# Side-chain substitutions in a minibinder against a KpsF/GutQ family protein

The binder covered a mostly helical surface of a Streptomyces KpsF/GutQ family protein, where alanines and other nonpolar side chains lay among charged and polar ones. A 65-residue minibinder, it met this surface mainly with its third helix and partly with its first.

Target sequence: MLHEAEAVRRASERLEPDVVAEALELLRTCTRLLICIGTGTSGLVAAKLAATFTVSGTPAVFLNASNALHGGLGLIQTGDIAIVVSNSGRTAETLQVAQQLNELDIPVIALTGDTQAPLAHQADVVLDASVTAEACPLEMVPTASAAVTLAMGDALAMSLAGRGGWSRGDLARVHPAGTLGAWARGQ

Starting binder: SNDEPRMYEFLEVIENKKDFEEVLKALIKAAEEEPDEELGAFKLFFAYKVKFAWQVSQFYKKMLN

The two are predicted to dock like this:
């Protein structure tokens, strides 16, 4: 069995219904942009989540944590909500961004593999993406934790799409030429 | 390579618990019957992502009621 598949299965068993519902309610109240923030591997995950949210009807953008600290926070306005991705919960630049978001009164949802780490103390909602072990033998490439984080973000995006009336017609509108667009049109 | 269209077909049926359970069983069975080990592992990974998404959507629906 794929190590990532087992990690996603185990993470689904740890889901805290009230915490997940809080995250979804916060996201539903967004009046402008969802800002997906991270760096390194967590940055790649955050960028993928922004694309997934956007394609499913939640306007979202990726903001690299390093870029945020060097003028990129100028993107962020009242009515935005942030998803902050850090598997360790200890990434210095990501923690600095989360602190700035709190000072701007921007709600923060943390996606982290360590709910006891400093990032968790700076978030309004903490989603647990922890795993027992990474698939990489060196544990330097966070493949299992990335899979869990993506699965959780995808689930949030799909849930919001279902409640917002997102449909095959809307999917076809944003994917006019691809295989996904063809499927949405019933072709 | 065309798994995305099938994923969206599964999302259409995810709204009903009985249909969800049937979809999940079918996905796991397809993974178990797959002769290619790598493809079987990918199918199982996909099945658990679908389960995860269903659980999250149910928690949200319950909270809104």
């Amino acid at each position: 069995m794929l190590h990532e598949a087992e990690a996603v299965r185990r993470a689904s068993e740890r889901l805290e219904p009230d915490v997940v519902a809080e995250a979804l309610e916060l996201l539903r109240t967004c009046t402008r942009l969802l800002i997906c923030i991270g760096t390194g591997t967590s940055g790649l995950v955050a960028a993928k989540l922004a694309a997934t949210f956007t394609v499913s009807g939640t306007p979202a953008v990726f903001l690299n944590a390093s870029n945020a600290l060097h003028g990129g926070l100028g993107l962020i306005q009242t009515g935005d909500i942030a998803i902050v991705v850090s598997n360790s919960g200890r990434t210095a630049e990501t923690l600095q961004v989360a602190q700035q978001l709190n000072e701007l009164d921007i709600p923060v949802i943390a996606l982290t593999g360590d709910t006891q780490a400093p990032l968790a103390h700076q978030a309004d909602v903490v989603l647990d993406a922890s795993v027992t072990a990474e698939a990489c033998p060196l544990e330097m490439v966070p493949t299992a934790s990335a899979a869990v984080t993506l699965a959780m973000g995808d689930a949030l995006a799909m849930s919001l799409a279902g409640r917002g009336g997102w449909s095959r017609g809307d999917l076809a509108r944003v994917h006019p030429a691809g295989t996904l667009g063809a499927w949405a049109r019933g072709q | 390579s065309n798994d995305e269209p099938r994923m969206y077909e599964f999302l259409e049926v995810i709204e009903n618990k009985k249909d969800f359970e049937e979809v999940l069983k079918a996905l796991i069975k397809a993974a178990e019957e797959e002769p290619d080990e790598e493809l079987g592992a990918f199918k199982l990974f996909f099945a658990y992502k679908v389960k995860f998404a269903w659980q999250v959507s149910q928690f949200y629906k319950k909270m809104l009621n």

All structures and outcomes were computed, and none was measured in an assay. Substituted residues always belong to the binder, and the residues they touch to the target.

1. Glu12Pro replaced a first-helix glutamate that formed a salt bridge with target Arg168. With this substitution, the binder appeared in the prediction to bind just as tightly, so the starting design was kept. Proline made no lasting contact, while binder Phe42 gained one with target Met1. The salt bridge probably contributed little.

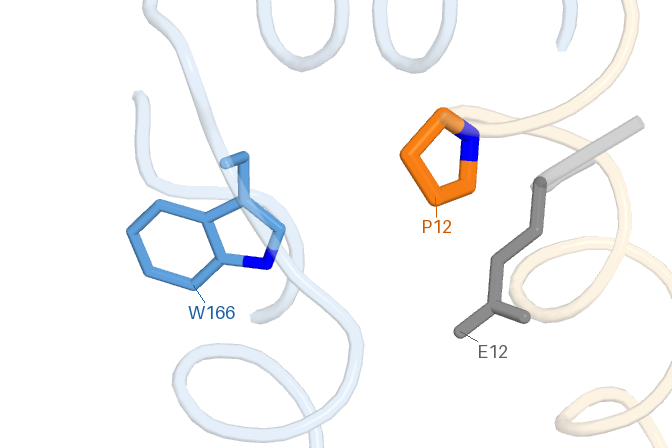
Glu12Pro near target Trp166, with the old binder laid onto the new pose, the old side chain gray, the new one orange and the target blue. The close-ups each come from a single predicted structure, whose polar contacts are dashed; the text goes by what most predictions agree on, which may be fewer bonds.

2. Lys49Phe+Leu64Phe changed a lysine that touched target Ala151 and paired with Asp154, and a leucine resting against target Arg163. The mutant was expected to bind less avidly than the best design so far and was dropped. It could not be placed reliably on the target, so loss of the charge pair was only a possible cause.

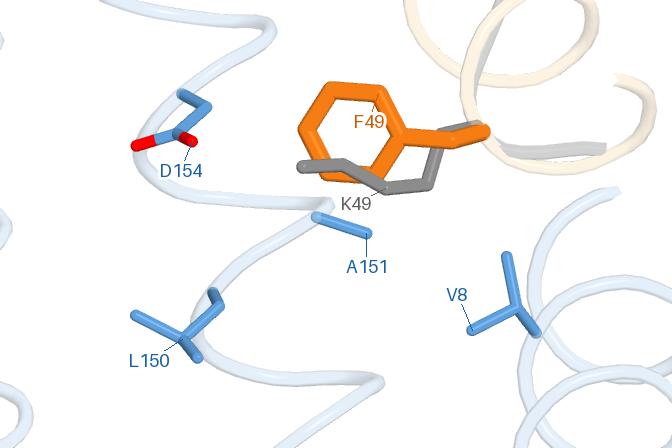
Lys49Phe with target Val8, Leu150, Ala151 and Asp154.

3. Phe45Leu replaced a third-helix ring lying against target Glu4, Ala5, Val8 and Ala147. The variant was predicted to bind far better and became the best design so far. Leucine kept the first three contacts and traded Ala147 for Met1. Binder Phe42 and Leu44 reached target Met1 and Ala5, respectively, and binder Glu4 hydrogen-bonded to target Thr52. A smaller nonpolar side chain probably let the helices fit together more snugly.

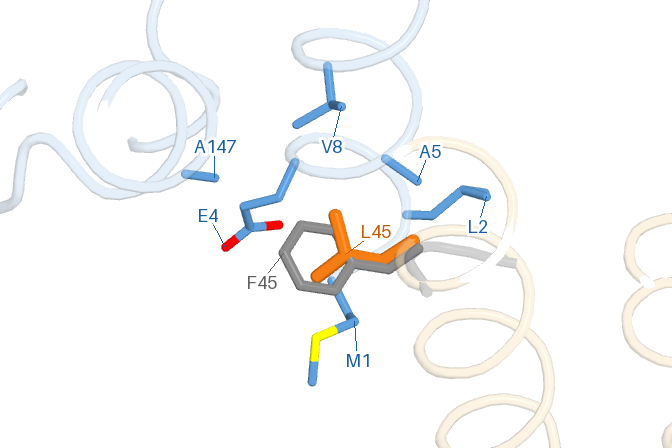
Phe45Leu with target Met1, Glu4, Ala5, Val8 and Ala147.

4. Tyr8Ala+Lys49Met removed a ring touching target Trp183 and the charge paired with target Asp154. Against the target, the variant was predicted to perform worse than the best design so far, and it was set aside. Met49 touched Ala151 but could form no salt bridge, and Ala8 only grazed Ser167 and Arg168. The binder shifted, losing contacts made by its Glu4 and Leu11. Either substitution could have been responsible.

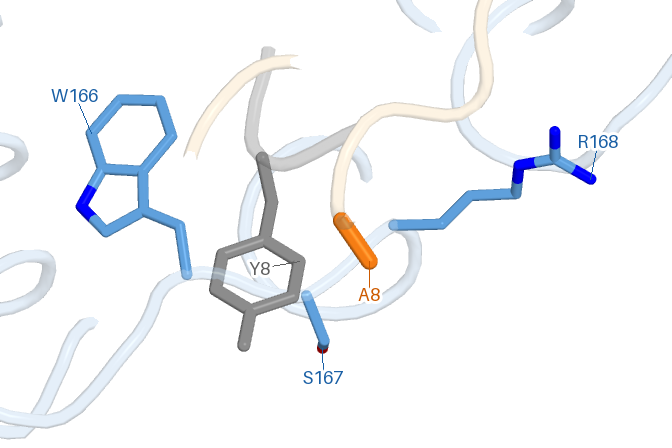
Tyr8Ala with target Trp166, Ser167 and Arg168, the old binder laid onto the new pose.

5. Pro5Gly+Lys51His altered a proline against target Leu180 and a lysine just brushing target Ser12. With both changes, the modelled binder appeared to bind just as tightly, and neither was kept. Glycine grazed Trp183 and histidine still brushed Ser12, suggesting that both positions were peripheral.

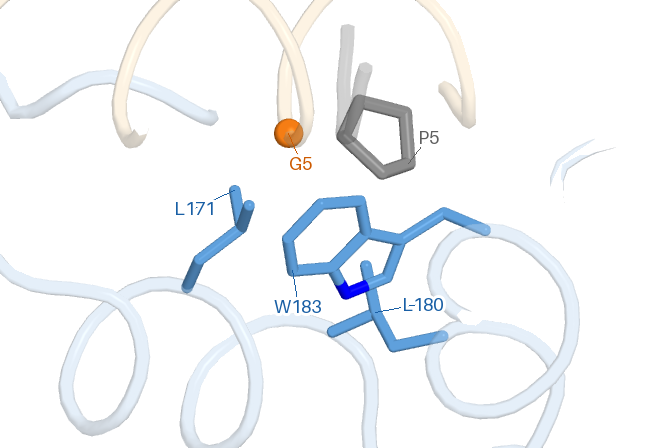
Pro5Gly with target Leu171, Leu180 and Trp183.

6. Leu45Asp replaced the leucine touching target Met1, Glu4, Ala5 and Val8. The mutant was expected to bind far less avidly than the best design so far, so leucine stayed. No dependable pose emerged. A carboxylate here would probably have to shed water against nonpolar side chains while facing the like charge of target Glu4.

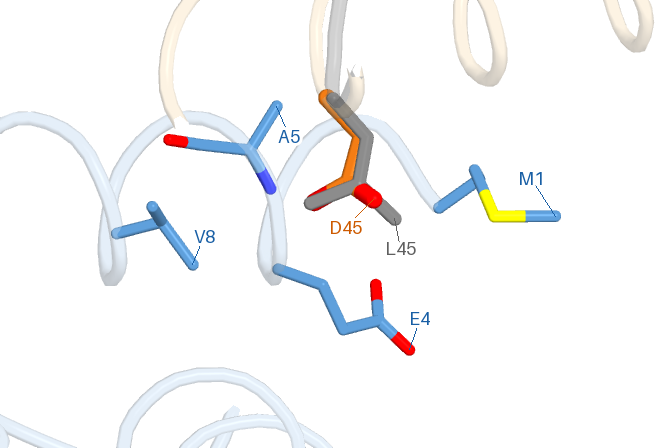
Leu45Asp laid onto the earlier design's pose, with target Met1, Glu4, Ala5 and Val8.

7. Ala41Val+Phe42Leu changed two neighbours on target Met1, the alanine also touching Leu2. The variant was predicted to bind worse and was dropped. Both new residues kept those partners, but binder Leu44 lost target Ala5, and binder Leu45 lost target Met1 and Glu4. The pair may have disturbed the packing one helical turn away.

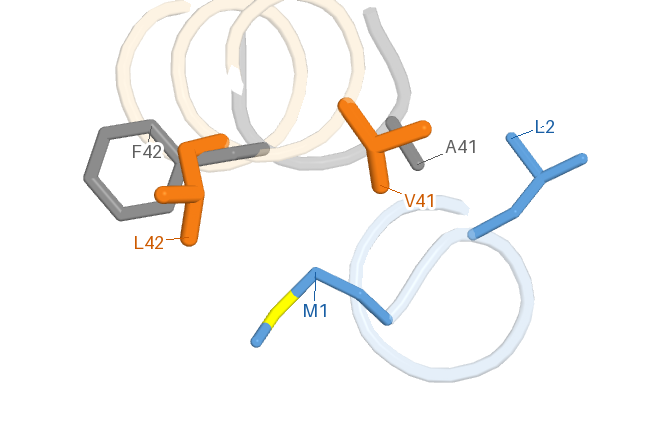
Ala41Val+Phe42Leu with target Met1 and Leu2.

8. Phe42Gln+Phe52Leu replaced one ring on target Met1 and another among target Ala11, Ser12, Leu15, Ala151 and Met152. Against the target, the variant was computed to outperform the best design so far, and both substitutions were carried forward. Gln42 still touched Met1 and Leu52 kept every partner but Ala11, although binder Gln55 lost a hydrogen bond to target Ser12. The contacts did not explain the gain or show which substitution produced it.

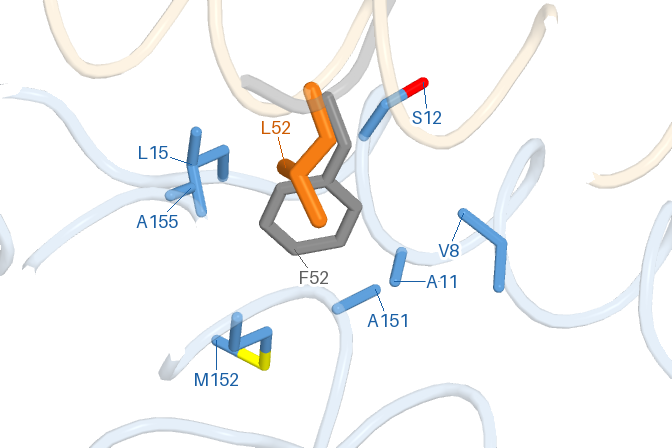
Phe52Leu with target Ala11, Ser12, Leu15, Ala151 and Met152.

9. Tyr8Arg replaced a ring that now lay against target Met158, Leu171, Leu180 and Trp183. With arginine, the binder appeared just as tightly bound in the prediction, and tyrosine was retained. Arginine found no stable partner, so the ring's contacts were probably dispensable. This pointed tentatively to Lys49Met as the cause of the loss in design 4.

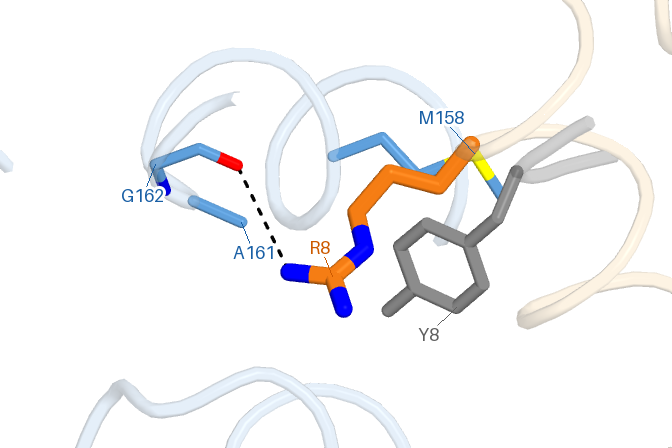
Tyr8Arg with target Met158, Ala161 and Gly162, the old binder laid onto the new pose.

10. Phe59Val replaced a third-helix ring on target Leu15, Pro17 and Val20. The mutant was expected to bind more avidly than the best design so far and took its place. Valine touched Pro17, Val20, Ala21 and Leu24, and binder Val56 also reached target Leu24. Less bulk probably let the helix settle into this nonpolar patch.

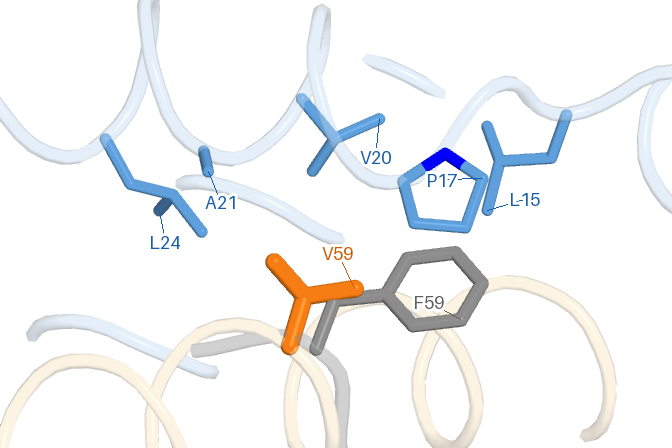
Phe59Val with target Leu15, Pro17, Val20, Ala21 and Leu24.

11. Val59Ile added one carbon to the side chain touching target Pro17, Val20, Ala21 and Leu24. The variant was predicted to bind about as well, and valine stayed. Isoleucine kept all these contacts except Leu24, suggesting that the patch accepted either branched aliphatic residue.

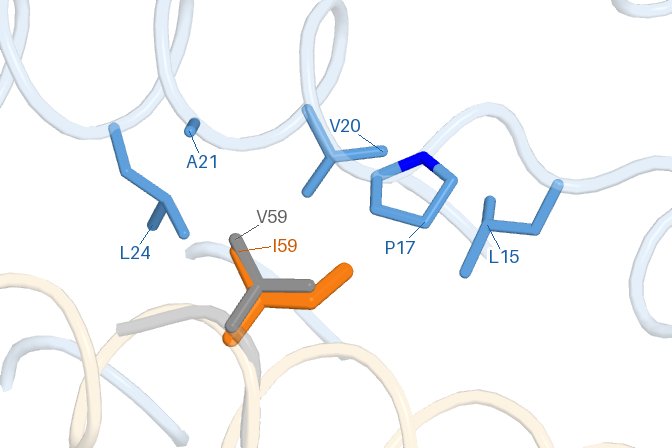
Val59Ile with target Pro17, Val20, Ala21 and Leu24.

12. Glu12Gln neutralized a residue that by now had no lasting target contact. Against the target, the variant's predicted performance was on par with the best design so far, which was kept. Glutamine also lacked a partner. Binder Met7 reached target Asp154, and binder Tyr8 hydrogen-bonded to the backbone of target Trp166, apparently to no net effect.

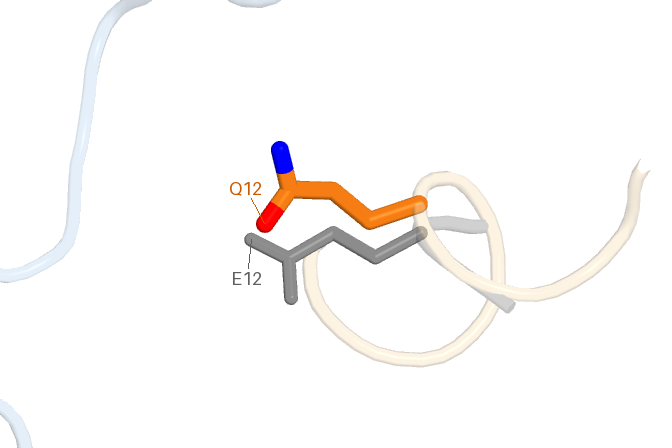
Glu12Gln, with no target residue near enough to be drawn.

13. Glu9Ala+Phe10Ile changed a glutamate that touched and hydrogen-bonded to target Trp183, and a phenylalanine with no regular partner. With this pair, the modelled binder appeared to bind more tightly, and both were carried forward. Ala9 made no lasting contact, while Ile10 met target Met158. The binder shifted, bringing its Met7 to target Val55 and its Leu11 to target Ala161, and its Asp3 replaced its Glu4 in a salt bridge with target Lys48. The pair may have seated the first helix better.

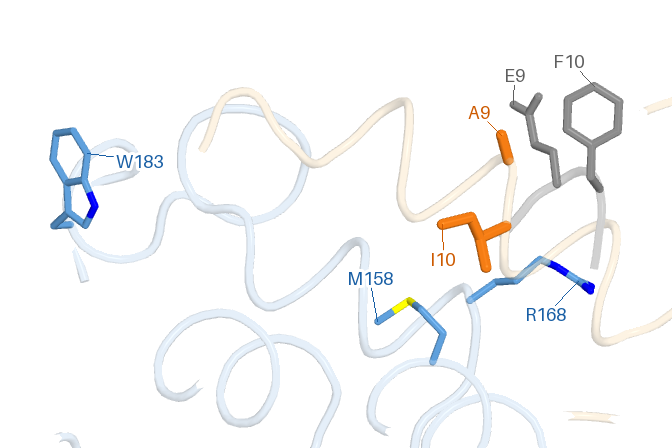
Glu9Ala+Phe10Ile with target Met158, Arg168 and Trp183.

14. Glu12Gln+Leu52Ile altered the unpartnered glutamate and the leucine on target Ser12, Leu15, Ala151 and Met152. The mutant was expected to bind just as the best design so far did and was not adopted. Gln12 grazed Trp166, and Ile52 traded Leu15 and Met152 for Val8 and Ala11. The pose shifted, returning binder Glu4 to target Lys48. The exchanged contacts may have roughly balanced.

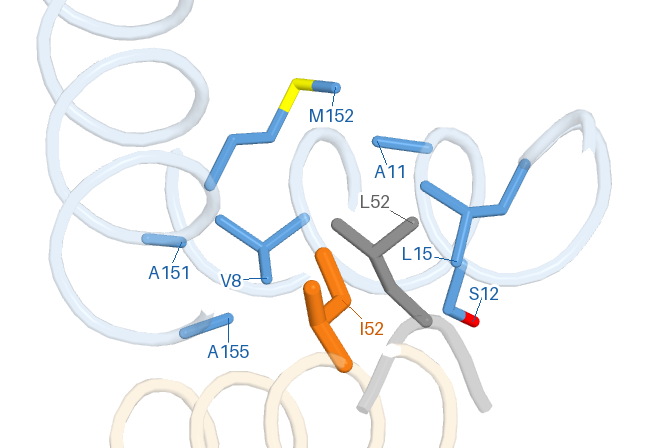
Leu52Ile with target Val8, Ala11, Ser12, Leu15, Ala151 and Met152.

15. Gln55Asn shortened a side chain that touched target Ser12 and Leu15 and hydrogen-bonded to the Ser12 backbone. The variant was predicted to bind about as well, and glutamine remained. The pose shifted, and asparagine lost the packing but kept the hydrogen bond, which was perhaps all this position needed.

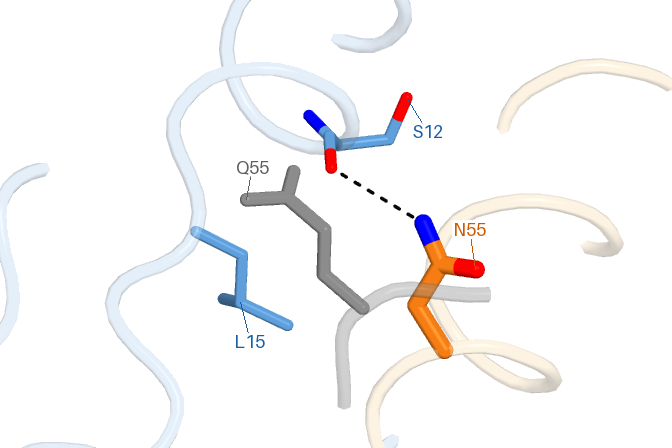
Gln55Asn with target Ser12 and Leu15.

16. Asp3Leu+Leu11Gly replaced the aspartate paired with target Lys48 and the leucine against target Met158 and Ala161. Against the target, the variant was computed to perform worse than the best design so far and was discarded. Neither new residue held a contact. The binder shifted, its Ala9 and Glu12 reaching target Trp166 while its Ile10 and Ile14 left target Met158. The lost charge pair, the lost packing or glycine's tendency to loosen helices could each have contributed.

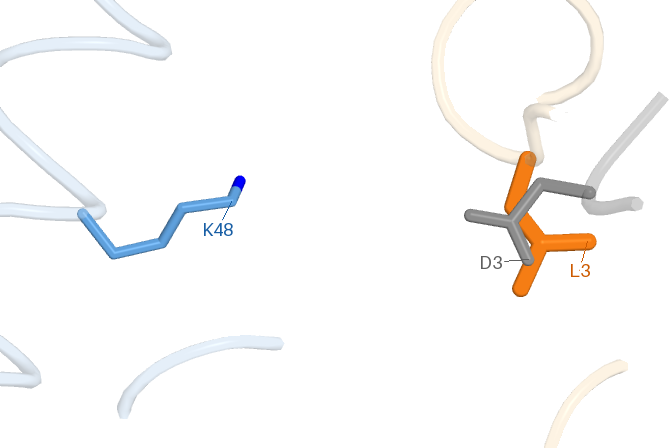
Asp3Leu with target Lys48.

17. Ala30Asp+Tyr60Phe changed a second-helix alanine without a stable partner and a tyrosine on target Leu24, Arg28, Ser159, Leu160 and Arg163. With these substitutions, predicted binding appeared just as tight, and neither was kept. In a shifted pose, Asp30 hydrogen-bonded to Thr179, and Phe60 retained every partner but Arg163. The ring probably mattered more than its hydroxyl, although Asp30 could have masked a loss.

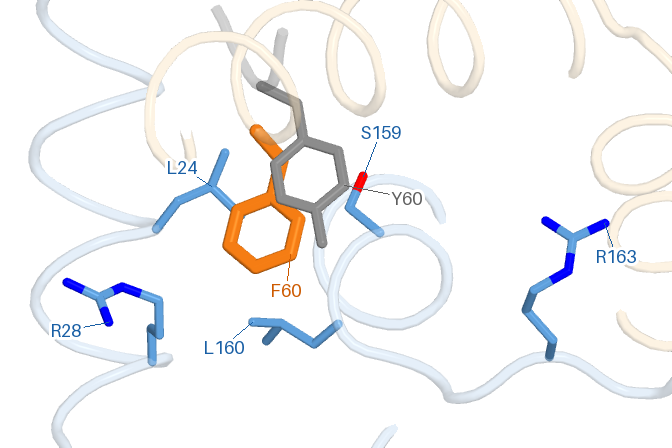
Tyr60Phe with target Leu24, Arg28, Ser159, Leu160 and Arg163.

18. Leu11Gly+Leu52Phe replaced one leucine on target Met158 and Ala161 and another on target Ser12, Leu15, Ala151 and Met152. The mutant was expected to bind less avidly than the best design so far and was dropped. Gly11 held no contact, Phe52 traded Ala151 for Ala11, and the pose shifted. Both designs containing Leu11Gly had lost ground, which suggested a role for that leucine without isolating it.

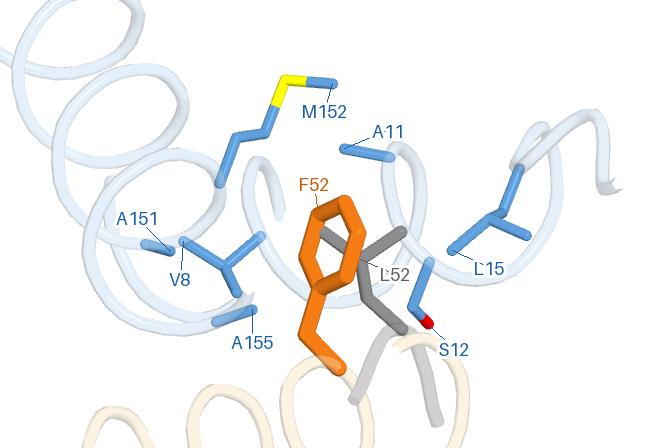
Leu52Phe with target Ala11, Ser12, Leu15, Ala151 and Met152.

The best design overall was design 13, carrying Glu9Ala+Phe10Ile+Phe42Gln+Phe45Leu+Phe52Leu+Phe59Val. It was predicted to bind far better than the start, and its interface was modelled with confidence.

Final binder: SNDEPRMYAILEVIENKKDFEEVLKALIKAAEEEPDEELGAQKLLFAYKVKLAWQVSQVYKKMLN

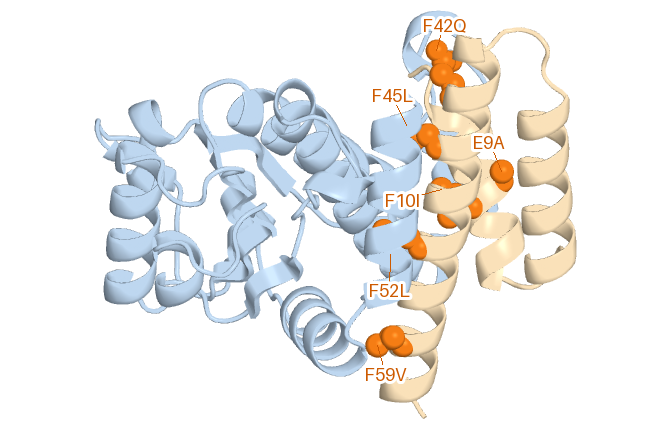
The whole final complex, with the target pale blue, the binder pale orange and the side chains that differ from the start as orange spheres.

The predictions favored a binder whose third helix presented compact aliphatic side chains to the target. The clearest cases were leucine at position 45, against target Ala5 and Val8, and valine or isoleucine at 59, against target Pro17 and Val20. Leucine or isoleucine also suited position 52, though only paired substitutions tested it. Around these, the favored designs kept an amide at 55 for the backbone of target Ser12, an aromatic ring at 60 near target Leu24 and Arg28, and lysine at 49 opposite target Asp154. On the first helix, nonpolar residues at 7, 10, 11 and 14 covered target Met158, while positions 8 and 12 tolerated change.

The predictions argued against phenylalanine at 45 or 59 and strongly against aspartate at 45. Less certainly, because the substitutions came in pairs, they disfavored removing the charge at 49, placing glycine at 11, and combining valine at 41 with leucine at 42.